# Editing a minibinder against a Paenibacillus TrkA-N domain protein

A cysteine sits at the heart of this site, surrounded by nonpolar side chains and bordered by polar and charged ones. It belongs to a TrkA-N domain-containing protein from Paenibacillus, and the sequence here may be just one domain of that protein. All structures and changes in binding described below are computed, and none is measured.

Target: MSVEDDDVIIVSAGSKPGRLFIKTLRMKGLPFAIIVSSEHERKEMQRLYAEPVIQVDFSEQAPEPPDFHVGNVFLFEESLPVCCKYIQVCRSWTCKPIYVITERSKPRLIYRGLGATHVIYSRGSDCSFLL

Starting binder, 91 residues: MSKAEKKFAKIIDKILEKIEKIFEKAEKLKEKKKKNKKKDKKAEKKALKKEIENLLKEVEKFAEKMNPKSVRFMLSIFEKLIDQLFRMLKN

Predicted complex (target, then binder):
Amino acid sequence: MSVEDDDVIIVSAGSKPGRLFIKTLRMKGLPFAIIVSSEHERKEMQRLYAEPVIQVDFSEQAPEPPDFHVGNVFLFEESLPVCCKYIQVCRSWTCKPIYVITERSKPRLIYRGLGATHVIYSRGSDCSFLL
Amino acid sequence: MSKAEKKFAKIIDKILEKIEKIFEKAEKLKEKKKKNKKKDKKAEKKALKKEIENLLKEVEKFAEKMNPKSVRFMLSIFEKLIDQLFRMLKN
């Protein structure tokens, strides 16, 4: 197996579309890690999934890069500040595409300014087509 | 979550929404530049730069009143976004 085949997808788990996307990743056998913004979410995701869970909080501590190669990133927008934080962190870990999936009818321009590659409008529908 | 943390989260939201509004105005201004509206564009550009400068003052006030550890990451986000806004208005 090549090392590049070990790329690990990062996905946010704070919303129903993100959790549906996680189910798709598991069904396809794709390696992934879950990014969360609270200890409650971390505990819940660790209870539900064996995959790595990365907690990002409001403390000054910048999370260290993970021990794996970070692949594509899929951020299902929960709130503006959390999404901005996820983009900033993930962009520091990888040069690969960062997708922001939003239910807003008007896409936020600041996400691209922070390093998001694609901002995709979705009305909560299945996003498996991105895989 | 303390009362102070909730107040600061609200201020962070406000600042980010203001930044987004300025991005929208800057994008609309670039669309207008394709036509012969030089006087209107100059006045709008100047007004928008003033909005960004006022936003910088708001960010500086936020930075002075906050626990630096709790907001350092958000401040770097504000700085990056404000730099992008100035670059959009450079010409």

The binder lays helices 1 and 3 against the target. Helix 1 runs past target L80, P81 and C84 toward R108, L109 and I110, while helix 3 covers target K85, Q88, V89 and L114. Every edit is to the binder. Each trial is made on the reference, meaning the best design so far, and compared with it.

## Trial 1

Problem: A9M+F73M changes both helices. Binder A9, in helix 1, has no steady target contact, while F73, in helix 3, packs against target K85, Q88 and V89. Would this variant be preferred over the reference?

Solution: Yes, it is predicted to bind better and becomes the reference. M9 reaches target F58 and P81, M73 adds Q61 and A62 to the old contacts, and binder M74 now meets F58. Flexible methionines may help engage this target loop, though neither edit can be credited alone.

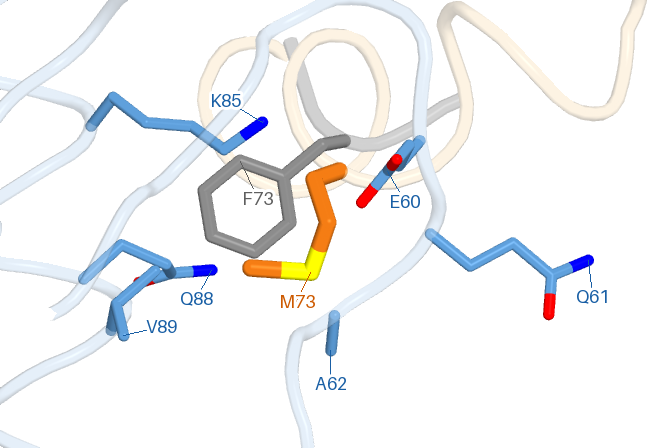
F73M is shown with the old side chain in gray, the new one in orange and target residues, including Q61, A62, K85, Q88 and V89, in blue. Dashes in these pictures mark polar contacts in a single prediction; some don't hold up in repeat predictions, and the text doesn't count them.

## Trial 2

Problem: N91S changes the binder's last residue, in a loop without steady target contact. Should it be prioritized when choosing binders to make?

Solution: There is no particular reason, as predicted binding is about unchanged. The serine also stays off the target, and the reference stands.

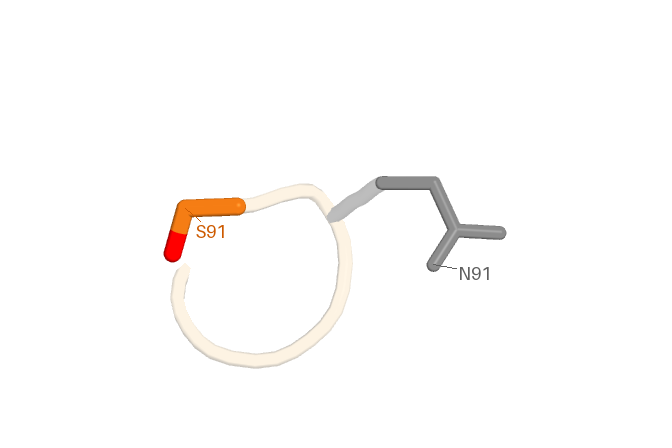
N91S is shown with the old binder laid onto the new pose and no target residue near enough to draw.

## Trial 3

Problem: In E20Y+I77S, binder E20 in helix 1 lies against target R108, L109 and I110, hydrogen bonding to the backbone of the latter two. I77 in helix 3 touches target C84, Q88 and L114. Briefly, what happens to binding?

Solution: Predicted binding is severely impaired, and the pair is dropped. No reliable bound arrangement emerges. Tyrosine probably cannot reproduce the glutamate's hydrogen bonds, and serine gives up nonpolar bulk, so either could be responsible.

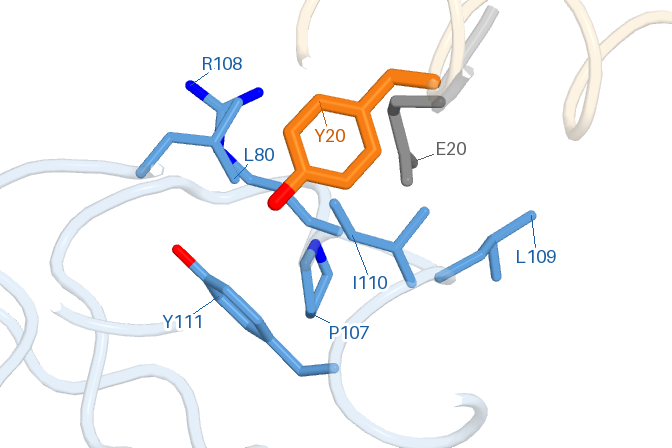
E20Y is shown with the variant laid onto the earlier design's pose, near target R108, L109 and I110.

## Trial 4

Problem: D13E lengthens an acidic side chain in helix 1 that rests on target P81. Does the variant outperform the reference?

Solution: Yes, it is predicted to outperform it, and the edit is carried forward. E13 still rests on P81, while binder K69 gains target E60 and binder M73 loses Q61. Glutamate generally suits helices better than aspartate, which may help, but the contacts offer no clear explanation.

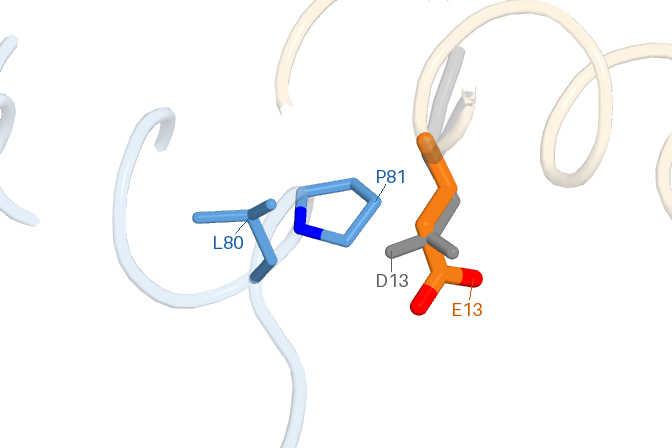
D13E is shown beside target L80 and P81.

## Trial 5

Problem: L16V shortens a helix 1 leucine that nestles among target L80, P81, C84 and I110. Which direction does binding move?

Solution: Sharply downward in the prediction, so L16 stays. The variant cannot be placed on the target with confidence. Valine is also nonpolar, but it is shorter and branches next to the backbone, suggesting that this patch needs leucine's reach and shape.

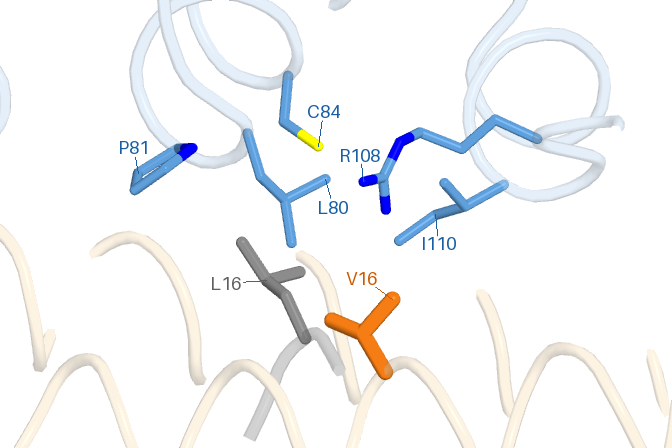
L16V is shown with target L80, P81, C84, R108 and I110.

## Trial 6

Problem: M73I replaces the helix 3 methionine, which now touches target A62 and K85. Would this variant be preferred over the reference?

Solution: No, neither is predicted to bind better, and M73 remains. I73 contacts target F58, E60 and K85 and forms a backbone-to-backbone hydrogen bond with F58. Binder R72 gains target Q61, while binder K69 loses E60. The loop seems to accommodate either nonpolar shape.

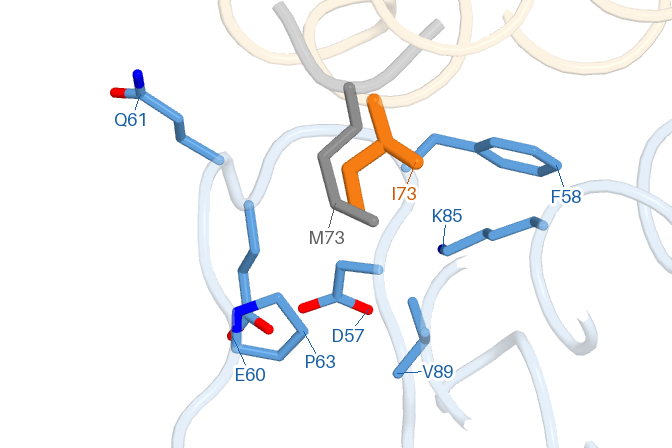
M73I is shown with target F58, E60, Q61, P63, K85 and V89.

## Trial 7

Problem: M74D puts an acid in helix 3 where methionine leans on target F58. Should it be prioritized?

Solution: Yes, predicted binding rises, and this becomes the reference. D74 forms a salt bridge with target K85. Binder M73 picks up F58 and lets go of A62, binder I77 gains K85, and binder K69 loses E60. The likely benefit is a new charge pair, with a neighbor still covering the aromatic ring.

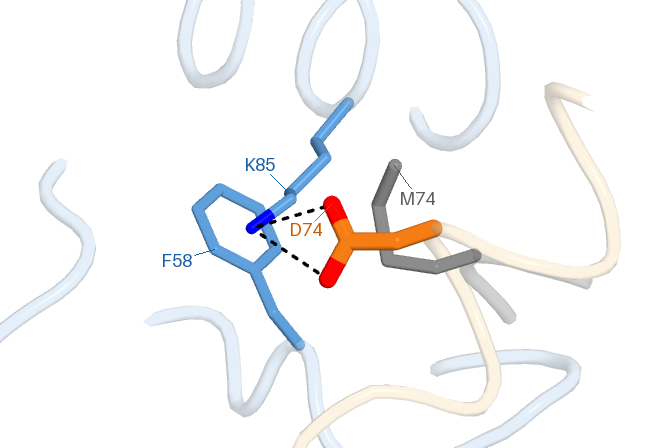
M74D is shown beside target F58 and K85.

## Trial 8

Problem: L16I+E20D makes two conservative edits in helix 1. Binder L16 contacts target L80, P81, C84 and I110, and E20 hydrogen bonds to the backbone of target L109 and I110. In short, what is the effect on binding?

Solution: The prediction is much worse, and neither edit is kept. I16 loses C84 and I110. D20 forms a salt bridge with target R108 but gives up the backbone hydrogen bonds. Branching and length appear to matter even when the chemistry is preserved, although the two effects cannot be separated.

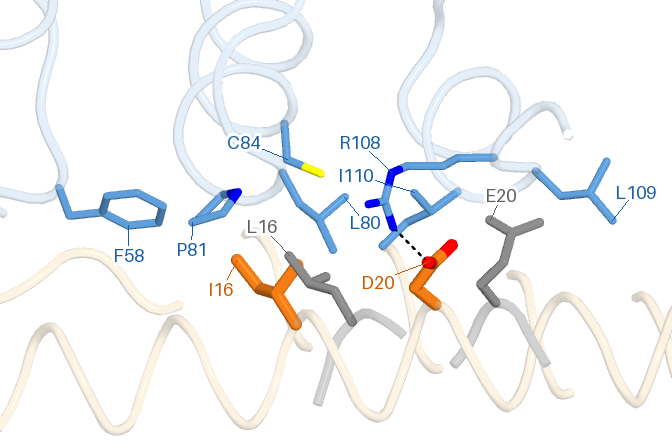
E20D and L16I are shown with target L80, P81, C84, R108, L109 and I110.

## Trial 9

Problem: S76I+M88R alters helix 3. Binder S76 hydrogen bonds to target Q88, whereas binder M88 has no steady contact. Does the variant outperform the reference?

Solution: Yes, modelled binding improves, and both edits are carried forward. I76 packs against target Q61, and binder R88 stays off the target. Target Q88 now hydrogen bonds to binder K80 and touches binder M73, while binder K69 reaches target S59. Added packing along the loop is a plausible cause, but neither edit is isolated.

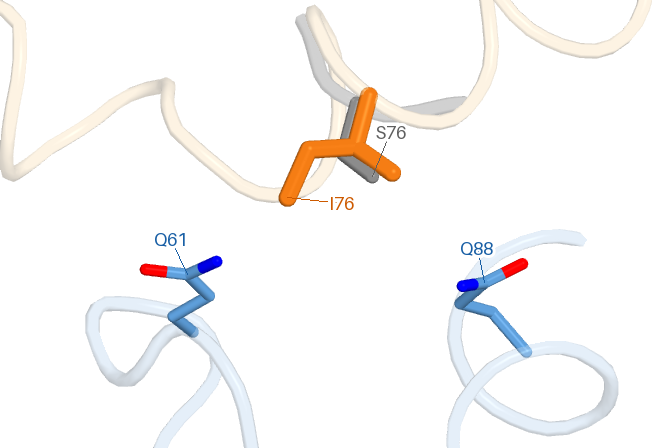
S76I is shown with target Q61 and Q88.

## Trial 10

Problem: E20M+D74S removes two binder acids. E20 in helix 1 hydrogen bonds to the backbone of target L109 and I110, and D74 in helix 3 pairs with target K85. Which way does binding move?

Solution: Steeply downward in the prediction, with no dependable complex, so the reference stands. Methionine has the length but lacks the carboxylate, and serine cannot form a salt bridge. Either loss, or both, could account for the drop.

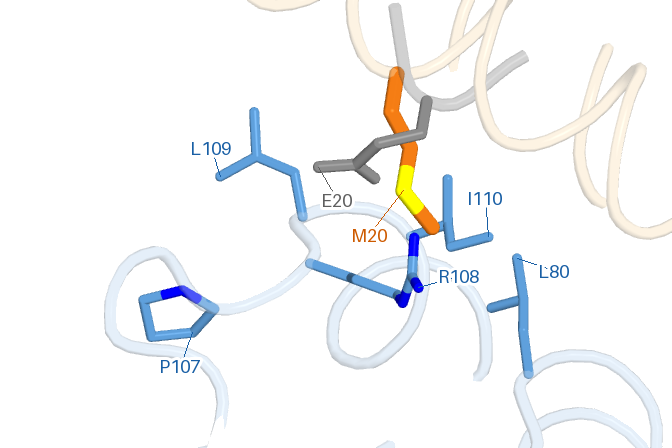
E20M is shown with the variant laid onto the earlier design's pose, near target R108, L109 and I110.

## Trial 11

Problem: K69Q+I76L changes two helix 3 residues facing the target loop, where binder K69 touches S59 and I76 touches Q61. Would this variant be preferred?

Solution: No, the two designs are predicted to bind about equally, and the reference stays. Q69 hydrogen bonds to the backbone of S59, while L76 only grazes Q61. Both edits may be minor, or a gain may offset a loss.

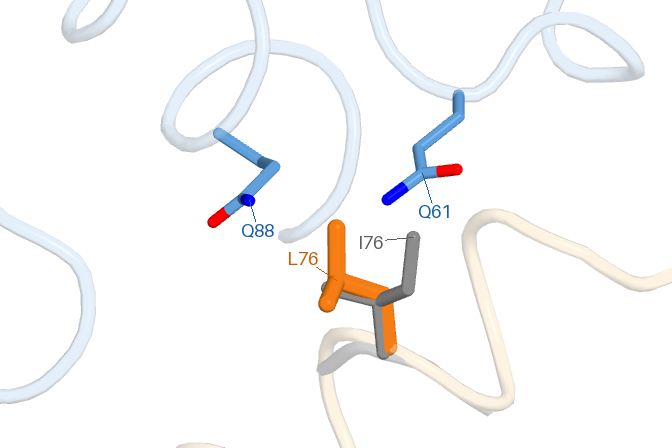
I76L is shown with target Q61 and Q88.

## Trial 12

Problem: I76R places a positive charge in helix 3 where isoleucine packs against target Q61. Should it be prioritized?

Solution: No, predicted binding falls a long way, and I76 stays. R76 leaves Q61 and only brushes target Q88. Binder I12, E13 and K69 lose target P81, L80 and S59 respectively, although binder M9 gains F58 and binder K80 gains L114. Leucine also makes little contact here without such a penalty, so arginine's charge or length probably unsettles the wider fit.

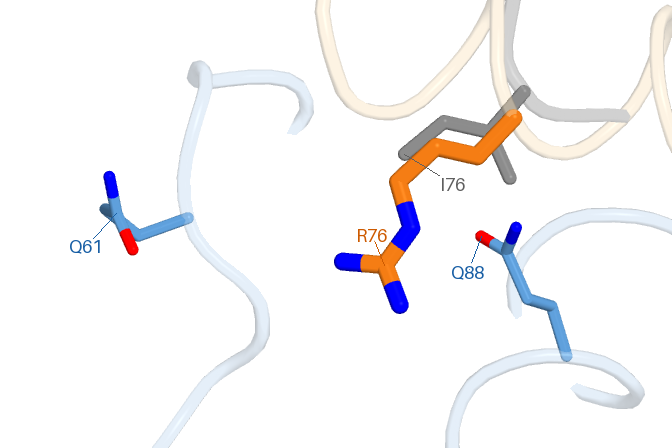
I76R is shown with target Q61 and Q88.

## Trial 13

Problem: E31D+I77V shortens two side chains. Binder E31 in helix 1 has no steady contact, while I77 in helix 3 sits against target C84, K85, Q88 and L114. Briefly, what does this do to binding?

Solution: It has no appreciable predicted effect and is not kept. D31 stays off the target, and V77 retains all of isoleucine's partners. Binder R72 gains target S59 and E60, and binder M73 forms a backbone hydrogen bond with target F58. Valine seems large enough for this spot.

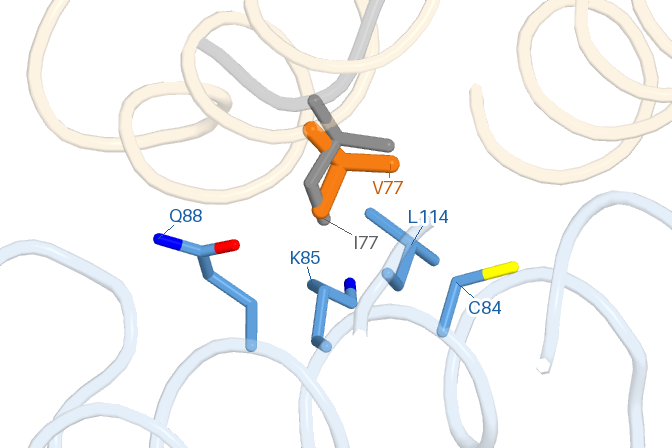
I77V is shown with target C84, K85, Q88 and L114.

## Trial 14

Problem: E24D shortens a helix 1 glutamate that only skims target L109. Does the variant outperform the reference?

Solution: No, they perform alike in the prediction, and E24 stays. D24 forms a salt bridge with target K106, while binder K69 loses S59. A charge pair at the rim may be worth little because water competes for both partners.

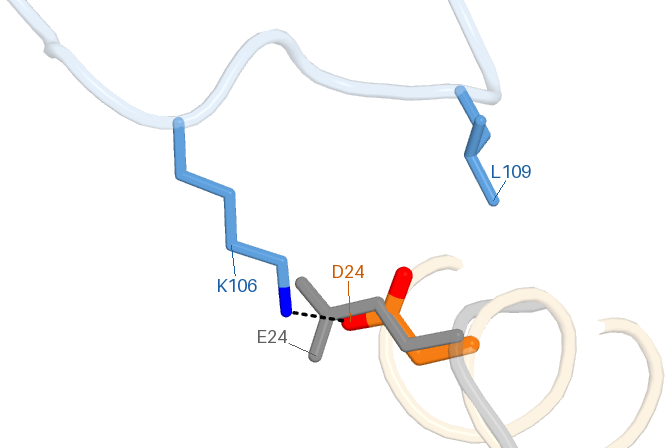
E24D is shown with target K106 and L109.

## Trial 15

Problem: L16M+M73E edits both helices. Binder L16 contacts target L80, P81, C84 and I110, and binder M73 spans target F58, P63, K85, Q88 and V89. Which direction does binding move?

Solution: Far downward in the prediction, and the pair is discarded. M16 loses I110. E73 loses P63 and V89 and hydrogen bonds to Q88, which no longer bonds to binder K80. A poorer fit at 16 and a charge among nonpolar neighbors at 73 are both plausible causes.

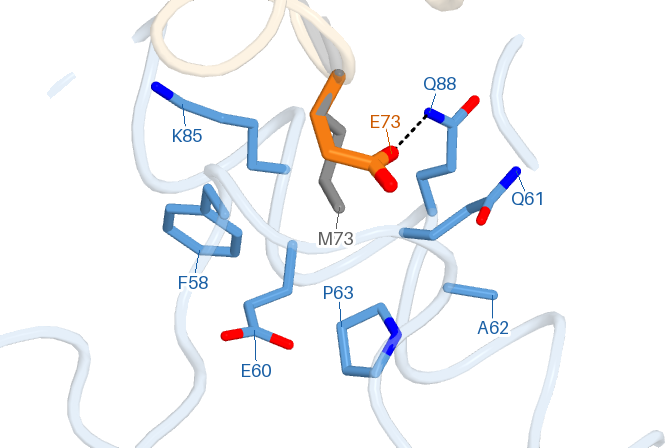
M73E is shown with target F58, Q61, P63, K85 and Q88.

## Trial 16

Problem: K34R+I77V changes a binder loop lysine with no steady contact, along with the helix 3 isoleucine on target C84, K85, Q88 and L114. Would this variant be preferred?

Solution: No, neither design has a predicted advantage, so the reference stands. R34 stays off the target and V77 keeps the same partners, echoing trial 13.

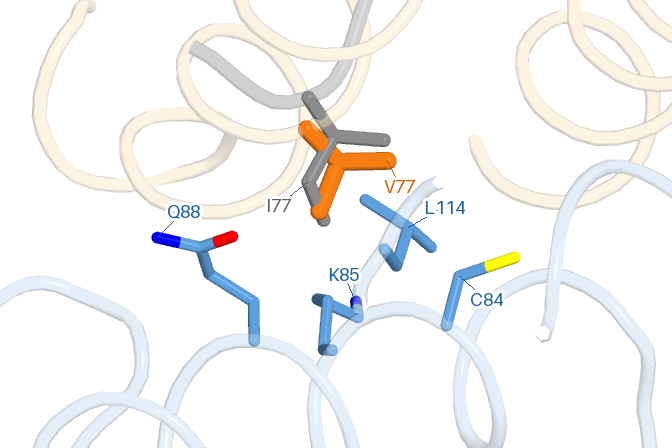
I77V is shown among target C84, K85, Q88 and L114.

## Trial 17

Problem: E24V+I77V introduces two valines. Binder E24 in helix 1 lightly touches target L109, and I77 in helix 3 meets target C84, K85, Q88 and L114. Should the pair be prioritized?

Solution: There is no particular reason, since computed binding holds about level, and the pair is not kept. V24 hardly reaches L109, and V77 preserves the packing. Position 24 appears too peripheral for its charge to matter much.

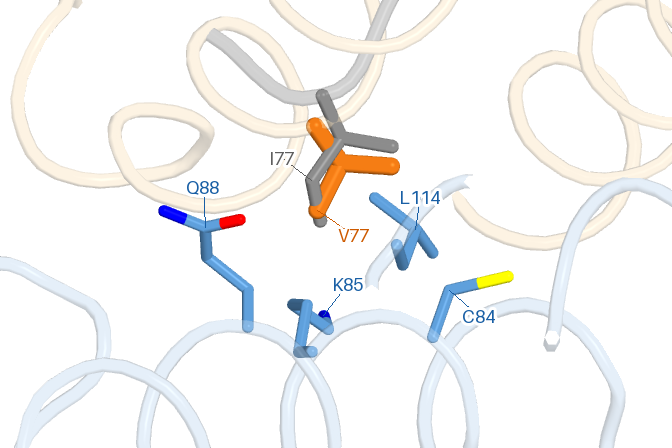
I77V is shown against target C84, K85, Q88 and L114.

## Trial 18

Problem: A43G removes a methyl group in helix 2 that has no steady target contact. In brief, how does binding respond?

Solution: No real effect is predicted, and A43 remains. G43 also stays clear of the target. Glycine can weaken a helix, but no such cost shows here.

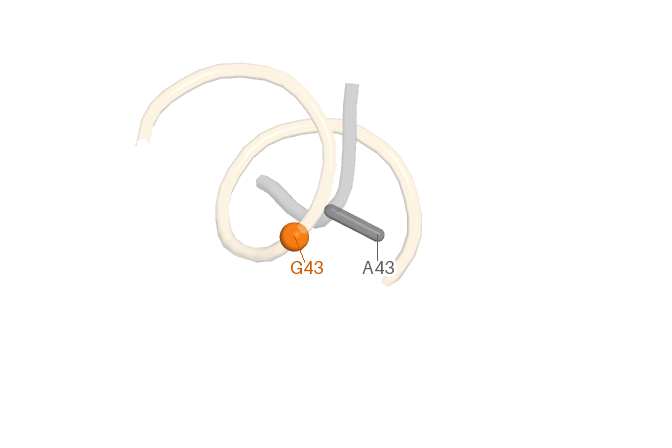
A43G is shown with no target residue close enough to draw.

## Trial 19

Problem: E64K reverses a charge in helix 2 at a position without steady target contact. Does the variant outperform the reference?

Solution: No, they are predicted to perform alike, and the reference stays. K64 makes no steady contact either, so the charge is probably too remote to matter.

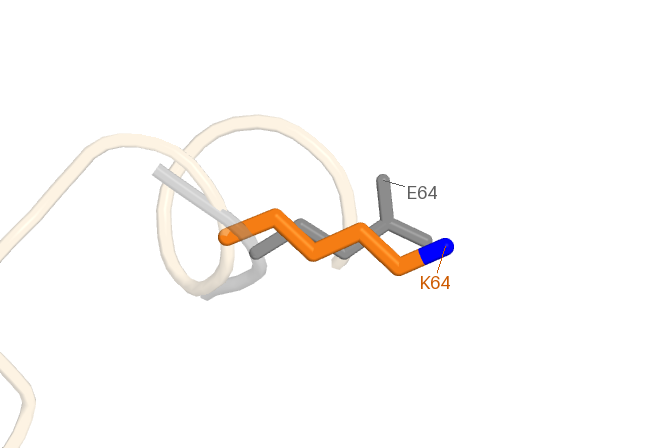
E64K is shown with no target residue within drawing distance.

## The final design

The best design is the one from trial 9, carrying A9M+D13E+F73M+M74D+S76I+M88R. It is predicted to bind far better than the starting binder, and its interface is modelled with confidence.

Final binder: MSKAEKKFMKIIEKILEKIEKIFEKAEKLKEKKKKNKKKDKKAEKKALKKEIENLLKEVEKFAEKMNPKSVRMDLIIFEKLIDQLFRRLKN

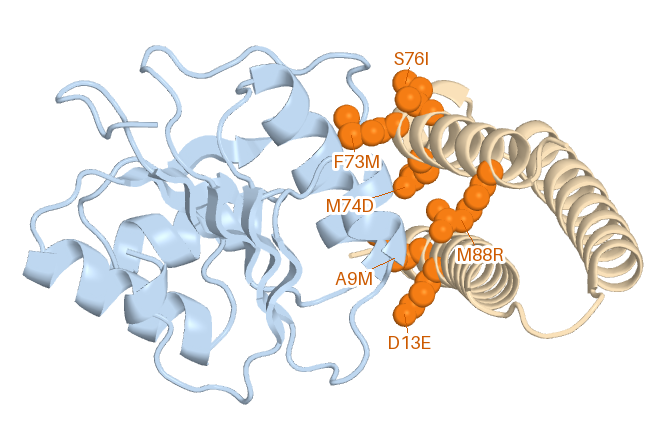
The whole final complex is shown with the target in pale blue, the binder in pale orange and the side chains that differ from the start as orange spheres.

## What this target wants

In helix 1, the predictions favor leucine at binder position 16, fitted among target L80, P81, C84 and I110, and glutamate at 20, reaching the backbone of target L109 and I110. Every variant that changes either has much weaker predicted binding, though only L16V is tested alone. Glutamate is favored over aspartate at 13. Binder M9, I12, F23 and L81 supply further nonpolar packing, and binder E17 pairs with target R108.

In helix 3, the predictions favor methionine or isoleucine at 73, aspartate at 74 opposite target K85, isoleucine or perhaps leucine at 76, and isoleucine or valine at 77. They argue against arginine at 76 and, less firmly because the edits come in pairs, against glutamate at 73 and serine at 74 or 77. Edits at rim position 24 or away from the interface bring no predicted gain on their own, and even conservative swaps at 16 and 20 look best avoided.